Reshaping a nanobody against the small subunit of exodeoxyribonuclease 7

The target is the exodeoxyribonuclease 7 small subunit from Alphaproteobacteria: MTDLGTIEEMSFEQAMAELEKTVNRLESGDTPLDESIRLFEYGSRLKKRCEFTLKAAQEKIEKITLDANGVPEGVEEAPF

The starting nanobody is: QVQLQESGGGLVQAGGSLRLSCAASGGTDKIFGMAWFRQAPGKAREFAAGIAVASGFTDYEDSVKGRFTISRDNAKNTMYLQMNSLKPEDTAVYYCAASGLPLLGSWSDEDEFNYWGKGTQVTVSS

Modelled complex:
């Protein structure tokens, strides 16, 4: 039996798309409690995945800046 | 209520190709995932391929990986299964399935799918 894709295999963009849908479903206000708990758990895991992939991207940007200048410039310049 | 309608089944020779379609209607904004399941004669129904609606994330059962490609047209609410390099072992009724809740890594569990089509027959001859 094939193990289906997990959140840990999603790109930032994929996890963000799933998170947006999940939040919209929770905000609609008509979801039964047991379904809302599952949606919240899914959303919490997606949030962590988004944070992980964002941190990895920020570290890559900082490395590029260091290679170009040899002095760290921080992250305030990456406004995404 | 979500309704699913399969099409594209038929008879094909081994090595050939078929493309299955599953049109979804009624309340489709609630769908988190869609999948193809198949049931060969005398066997239990098994997962073949799945796709997450929002992200487009896909996965496949090992025996079809590399030969089958699942895709979805969000504007048409239609899922597709491109089946290439077909083998007699692929002979089965193929069912379209959809879930109104997130599938937390267990797409193969039939009980996670709320909506089912009637199935379309695929027959692969030697």
């Amino acid at each position: 039996m094939t193990d289906l894709g997990t959140i840990e295999e999603m790109s930032f963009e994929q996890a963000m798309a799933e998170l947006e849908k999940t939040v919209n479903r929770l905000e609609s206000g008509d979801t039964p409690l047991d379904e809302s708990i599952r949606l919240f758990e899914y959303g919490s895991r997606l949030k962590k995945r988004c944070e992980f992939t964002l941190k990895a991207a920020q570290e890559k940007i900082e490395k590029i800046t260091l290679d170009a200048n040899g002095v760290p410039e921080g992250v305030e310049e990456a406004p995404f | 209520q979500v309704q699913l309608q399969e099409s594209g089944g038929g008879l094909v020779q081994a090595g050939g190709s078929l493309r299955l379609s599953c049109a979804a209607s009624g309340g489709t904004d609630k769908i988190f995932g869609m999948a193809w399941f198949r049931q060969a004669p005398g066997k239990a129904r098994e997962f073949a391929a799945g796709i997450a609606v929002a992200s487009g994330f896909t996965d496949y059962e090992d025996s079809v990986k590399g030969r089958f490609t699942i895709s979805r047209d969000n504007a048409k609410n239609t899922m597709y299964l491109q089946m290439n390099s077909l083998k007699p072992e692929d002979t089965a009724v193929y069912y379209c399935a959809a879930s109104g809740l997130p599938l937390l890594g267990s797409w193969s569990d039939e009980d996670e799918f709320n909506y089912w089509g009637k199935g379309t027959q695929v027959t692969v001859s030697s």

Residues are numbered sequentially along each chain, without an antibody numbering scheme. All structures and binding effects come from computer modelling rather than measurement.

The nanobody sets three loops against a mostly helical surface. CDR1 lies by target Lys21 and Arg25, CDR2 by target Gln14 and Glu18, and CDR3 mainly along the helix bearing target Arg38, Leu39 and Tyr42. Each candidate is built from and compared with the baseline, the leading design at that point. Replacements are always in the nanobody.

1. Phe32 in CDR1 rests against target Lys21, Thr22, Arg25 and Leu39. Is Phe32→Leu a help, a hindrance or neither? A predicted hindrance. The model cannot place this candidate reliably, so its contacts are unknown, but leucine may be too small to span what the ring covers.

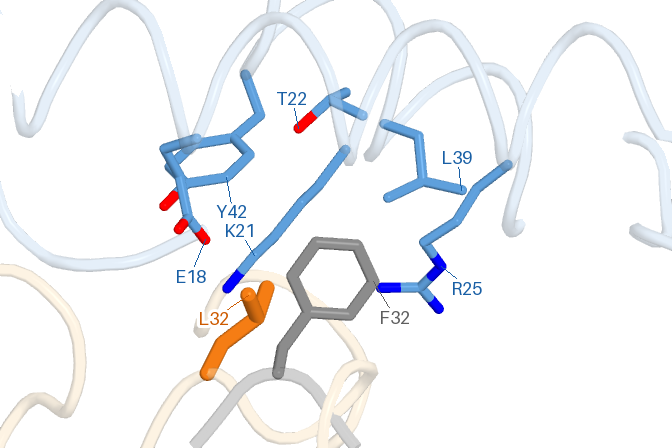
Phe32→Leu near target Lys21, Thr22, Arg25 and Leu39, with the old side chain gray, the new one orange and target residues blue. Each close-up shows one of several predicted models, with close polar atoms joined by dashes; the text follows the consensus of the predictions, so the two can differ.

2. Asp59 in CDR2 lies against target Leu4. Would one expect Asp59→Asn to weaken binding? No, better binding is predicted, and this becomes the baseline. Asparagine keeps the same contact, so the likely benefit is shedding a negative charge near the target's acidic N-terminal stretch.

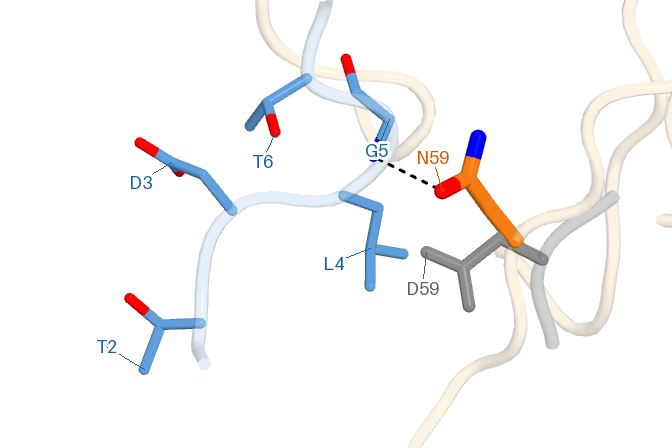
Asp59→Asn beside target Asp3, Leu4 and Thr6.

3. In CDR1, Lys30 grazes target Arg25, and the Ile31 backbone hydrogen-bonds to target Lys21. After Lys30→Arg and Ile31→Leu, how does binding compare with the baseline? It is predicted to be comparable, so neither is kept. Leu31 retains the bond. Arg30 leans on Arg25, but their like charges may cancel any gain.

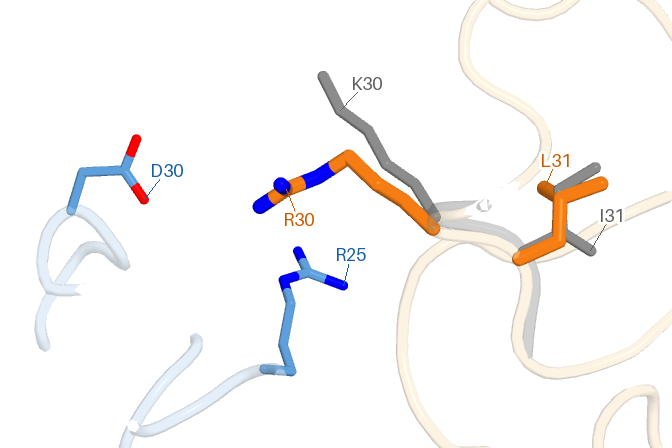
Lys30→Arg and Ile31→Leu with target Arg25 and Asp30.

4. In CDR3, Pro102 meets target Leu39 and Tyr42 and bonds through its backbone to target Arg38, while Gly105 skims the target's N-terminal stretch. What is the verdict on Pro102→Ala with Gly105→Ser? A large predicted hindrance. Ala102 still reaches Leu39 and Tyr42, but the pose shifts, the Arg38 bond passes to binder Leu103, and binder Gly100 loses its bond to target Arg25. Proline's rigidity may hold the loop in register, though Ser105 could share the blame.

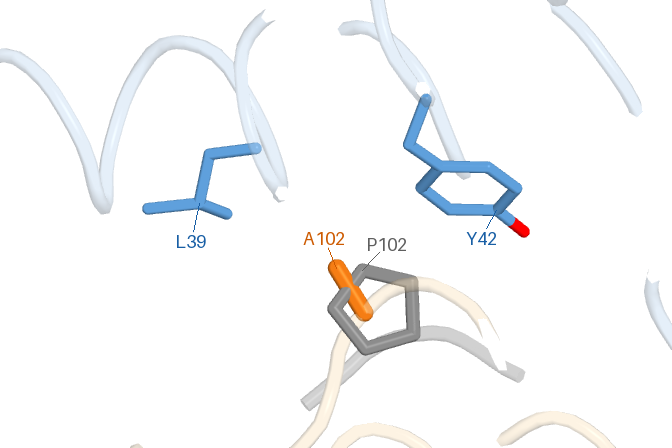
Pro102→Ala against target Leu39 and Tyr42.

5. Ser55 in CDR2 touches target Gln14 and hydrogen-bonds to target Glu18 through both side chain and backbone. Should Ser55→Lys bind less well? Yes, much weaker binding is expected, and no dependable pose emerges. Lysine might seem a natural partner for glutamate, but it probably cannot fit where the small hydroxyl bonds at close range.

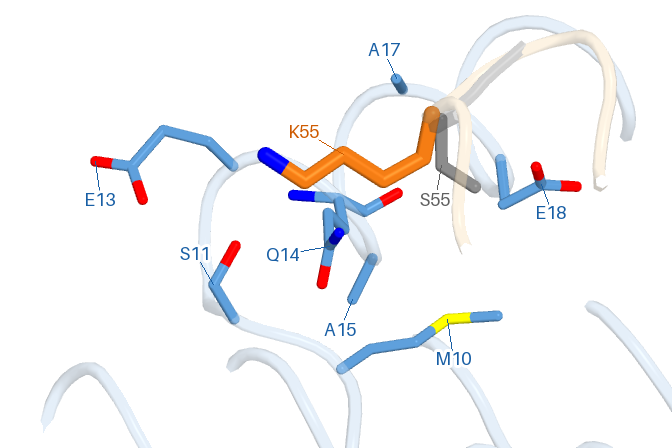
Ser55→Lys, laid onto the baseline's pose, near target Gln14, Ala17 and Glu18.

6. Ile31 holds target Lys21 through its backbone. How does Ile31→Leu alone compare with the baseline? Predicted binding is similar, and the baseline stands. Binder Trp107 loses touch with target Leu4, but the Lys21 bond survives, as suits a contact made by the main chain.

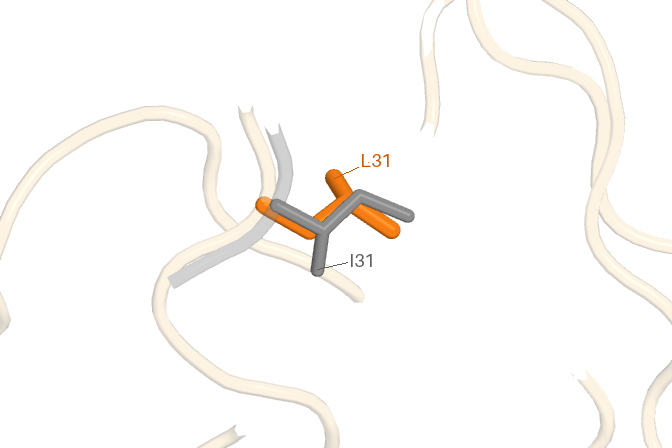
Ile31→Leu, with no target residue close enough to draw.

7. Ala52 in CDR2 only brushes target Glu18, and the Gly100 backbone in CDR3 bonds to target Arg25. Do Ala52→Leu and Gly100→Thr help or hinder? They help in the model, and both enter the baseline. Leu52 settles against Glu18, Thr100 keeps the bond, and binder Trp107 gains one to target Thr6, although contacts from binder Phe32 and Phe47 lapse. Leucine may fill spare room and threonine may steady the loop, but their shares are not separated.

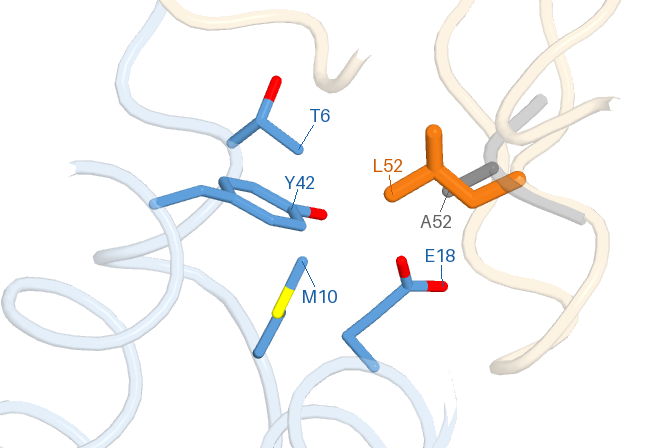
Ala52→Leu among target Thr6, Met10, Glu18 and Tyr42.

8. Lys30 still grazes target Arg25, and Ile31 still bonds to target Lys21. Would Lys30→Arg with Ile31→Leu weaken this baseline? No, comparable binding is anticipated, and the pair is set aside. The backbone bond persists, while Arg30 offers Arg25 only a nearby like charge.

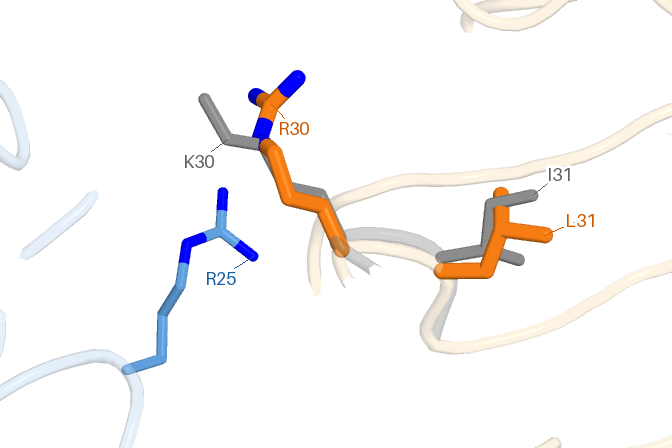
Lys30→Arg and Ile31→Leu near target Arg25.

9. Phe57 in CDR2 covers target Thr6, Glu9 and Met10, while Ser106 in CDR3 just reaches target Thr2. Where do Phe57→Tyr and Ser106→Pro leave binding? About level in the prediction, so the baseline is unchanged. Tyr57 keeps Thr6 and Glu9 but loses Met10, and Pro106 skims target Asp3. The retained ring probably does most of the same work.

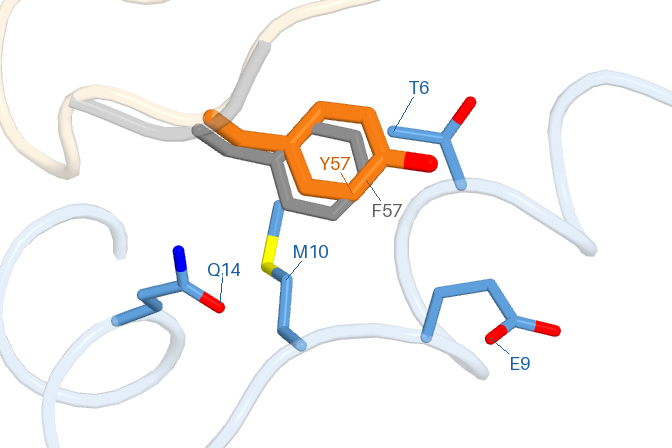
Phe57→Tyr beside target Thr6, Glu9, Met10 and Gln14.

10. Phe32 now contacts target Lys21, Thr22, Leu39 and Tyr42, and Leu104 in CDR3 lies along target Arg38, Glu41 and Tyr42. What is the verdict on Phe32→Leu with Leu104→Val? A large hindrance, the model predicts. Leu32 keeps only Lys21, Val104 has no lasting contact, and Ile31 loses its backbone bond. A new salt bridge from binder Lys30 to target Asp30 apparently cannot offset the reduced packing.

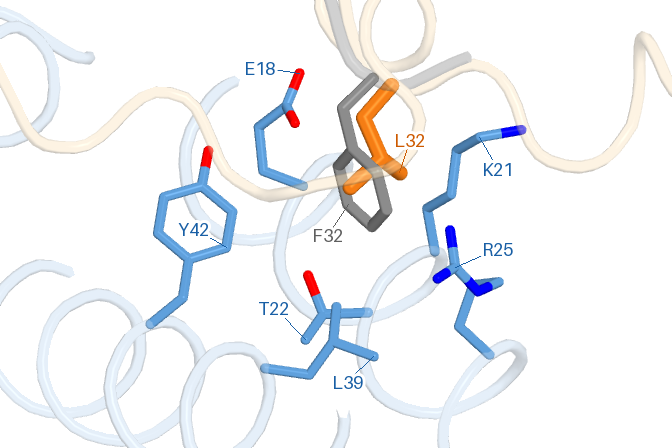
Phe32→Leu near target Lys21, Thr22, Leu39 and Tyr42.

11. Ile31 bonds to target Lys21, whereas its CDR1 neighbor Gly33 makes no persistent contact. Would one expect weaker binding from Ile31→Leu with Gly33→Pro? No, it is predicted to improve, and both are carried forward. The contacts do not explain this: Pro33 adds none, and binder Asp29 and Ala54 each lose one. Since Leu31 alone was neutral on an earlier baseline, proline may be stiffening the loop beside Phe32.

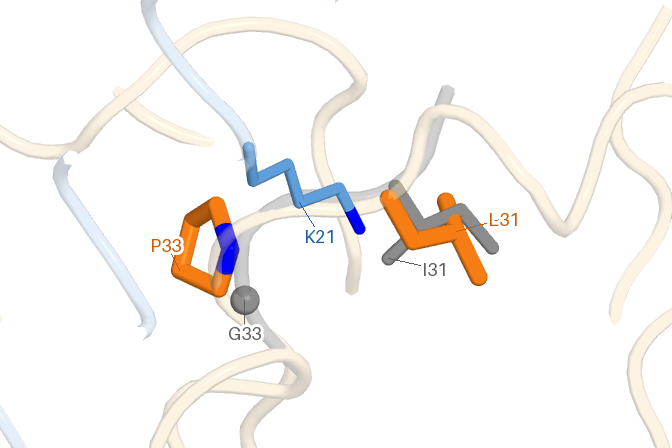
Ile31→Leu and Gly33→Pro with target Lys21.

12. In CDR2, Leu52 and Ala54 both touch target Glu18, and Ala54 also meets target Lys21. How does binding fare after Leu52→Arg and Ala54→Tyr? It is predicted to be worse. Arg52 hydrogen-bonds to target Gly5 and Tyr42, and the Tyr54 backbone to Glu18, while the Lys21 bond passes from binder Leu31 to Asp29. Burying a charge or crowding the helix may cost more than the new bonds return.

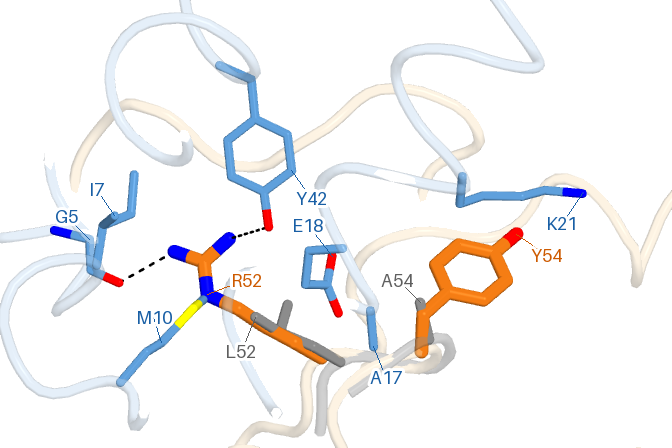
Leu52→Arg and Ala54→Tyr among target Gly5, Met10, Glu18, Lys21 and Tyr42.

13. Leu31 bonds to target Lys21, and Ala54 sits against target Glu18 and Lys21. Are Leu31→Ile and Ala54→Trp a help or a hindrance? A computed hindrance. Ile31 loses steady contact, and Trp54 keeps only Lys21. Isoleucine made that bond in earlier designs, so the bulky ring is the likelier cause, though it is not tested alone.

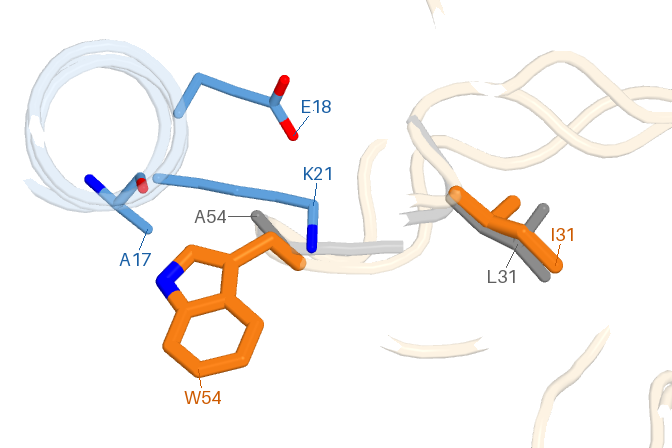
Ala54→Trp and Leu31→Ile near target Ala17, Glu18 and Lys21.

14. Gly105 has only a glancing contact with target Asp3. Should Gly105→Asp bind less well? No, similar binding is expected, and glycine stays. Asp105 makes no sustained contact, so its charge probably lies clear of the target.

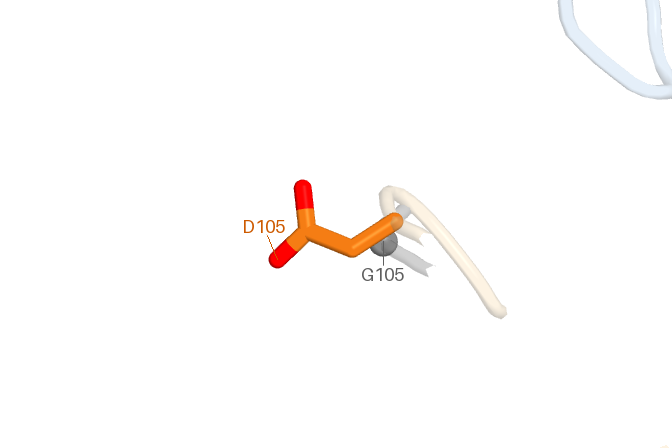
Gly105→Asp, with no target residue within drawing range.

15. Pro102 nestles against target Arg38, Leu39 and Tyr42, and Glu112 in CDR3 forms a salt bridge with the same arginine. How does Pro102→Gly with Glu112→Leu compare? Predicted binding is far worse. Both new residues only skim the target, and the salt bridge and the backbone bonds to target Arg38 and Arg25 disappear. A looser loop and the missing charge probably both contribute.

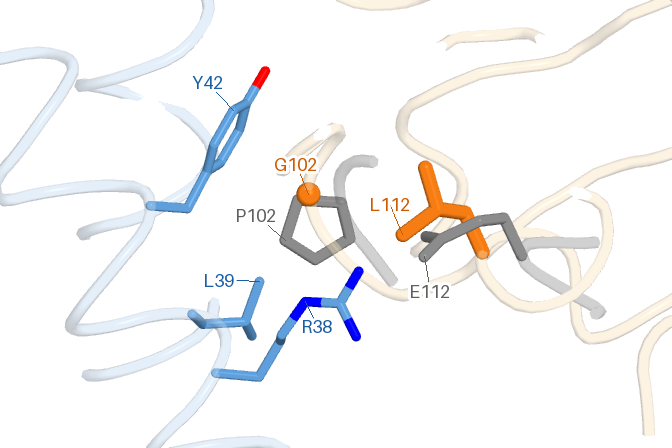
Pro102→Gly and Glu112→Leu by target Arg38, Leu39 and Tyr42.

16. Leu52 rests on target Glu18, and Asn59 lightly touches target Met1 and Asp3. Does reverting them, Leu52→Ala and Asn59→Asp, help or hinder? It is predicted to hinder. Ala52 scarcely reaches Glu18, and Asp59 sits near the like charges of target Asp3 and Glu9. Lost packing and renewed repulsion would fit the earlier gains.

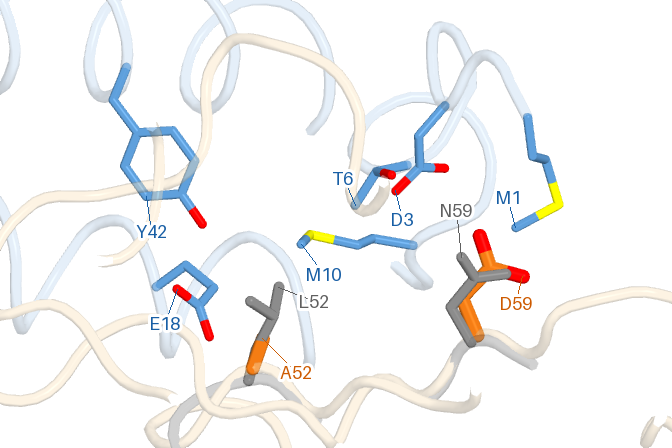
Asn59→Asp and Leu52→Ala near target Met1, Asp3 and Glu18.

17. Ser106 now hydrogen-bonds to target Asp3, and Glu112 pairs with target Arg38. Would Ser106→Pro with Glu112→Asp weaken binding? No, the prediction is about the same, and neither is adopted. The shorter acid preserves the salt bridge, while Pro106 gives up the hydrogen bond, suggesting that bond is dispensable.

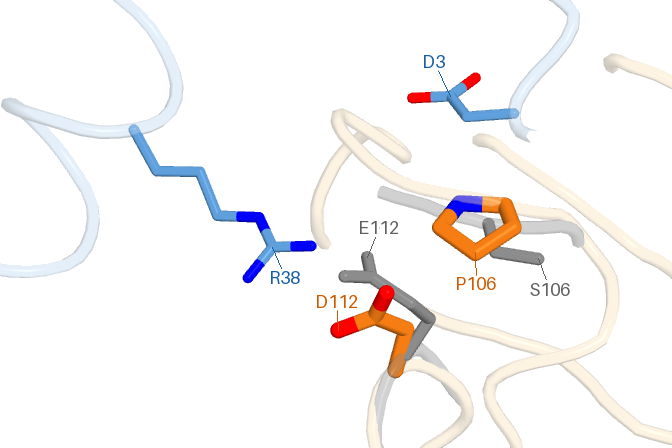
Ser106→Pro and Glu112→Asp with target Asp3 and Arg38.

18. Lys30 lies against target Arg25, and Ser55 bonds to target Glu18. What becomes of binding after Lys30→Gly and Ser55→His? It is modelled as weaker. Gly30 makes only faint contact, and His55 rests on target Glu13, Gln14 and Ala17 without the Glu18 bonds. Given the result with lysine at 55, losing serine is the likelier cause, though Gly30 may contribute.

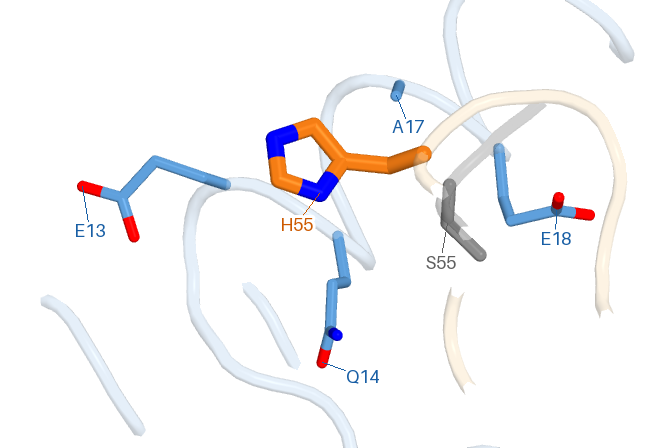
Ser55→His beside target Glu13, Gln14, Ala17 and Glu18.

19. Ser108 in CDR3 just brushes target Asp3. Is Ser108→Thr a help, a hindrance or neither? Neither, by prediction, so serine remains. Thr108 has no regular contact, consistent with a position on the fringe of the interface.

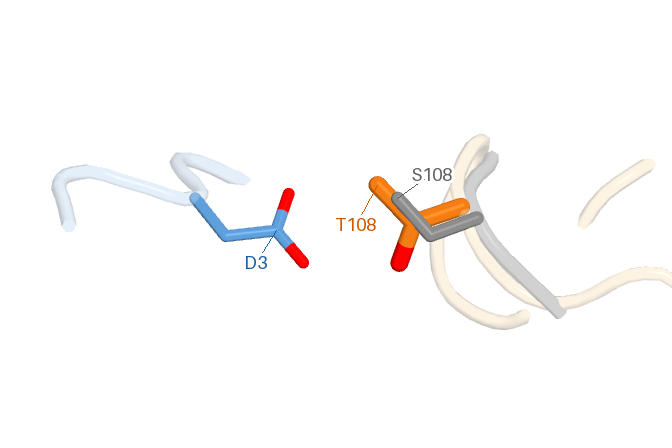
Ser108→Thr near target Asp3.

The best design is the baseline set by candidate 11, combining Ile31→Leu, Gly33→Pro, Ala52→Leu, Asp59→Asn and Gly100→Thr. Its interface is confidently modelled, and it is predicted to bind far better than the start.

Its sequence is: QVQLQESGGGLVQAGGSLRLSCAASGGTDKLFPMAWFRQAPGKAREFAAGILVASGFTNYEDSVKGRFTISRDNAKNTMYLQMNSLKPEDTAVYYCAASTLPLLGSWSDEDEFNYWGKGTQVTVSS

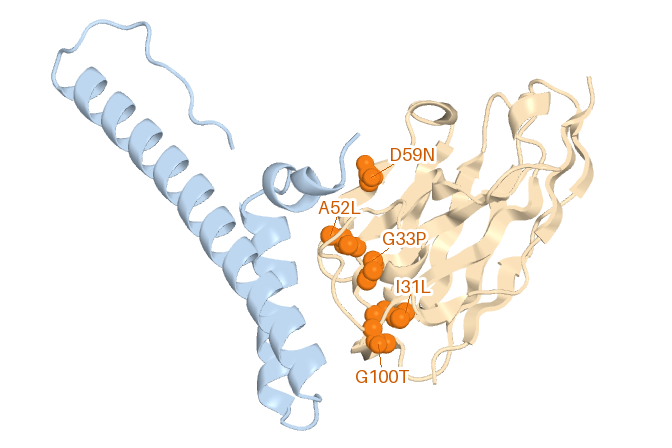
The final complex, with the target pale blue, the nanobody pale orange and side chains that differ from the start as orange spheres.

What does this target want from a binder? The predictions favor Phe32 bridging target Lys21, Leu39 and Tyr42, and Ser55 hydrogen-bonding to target Glu18, with Leu52 and a small Ala54 alongside and an aromatic ring at 57. In CDR3 they favor Pro102 and Leu104 against the target helix bearing Arg38 and Tyr42, with an acid of either length at 112, although these were tested only in pairs. Neutral Asn59 suits the acidic patch nearby, and Pro33 and Thr100 may help by restraining their loops.

Binder positions 105, 106 and 108 appear more forgiving. The predictions argue against shrinking side chains at 32 or 104, enlarging them at 54 or 55, loosening the loop at 102, removing the charge at 112, or placing an acid at 59.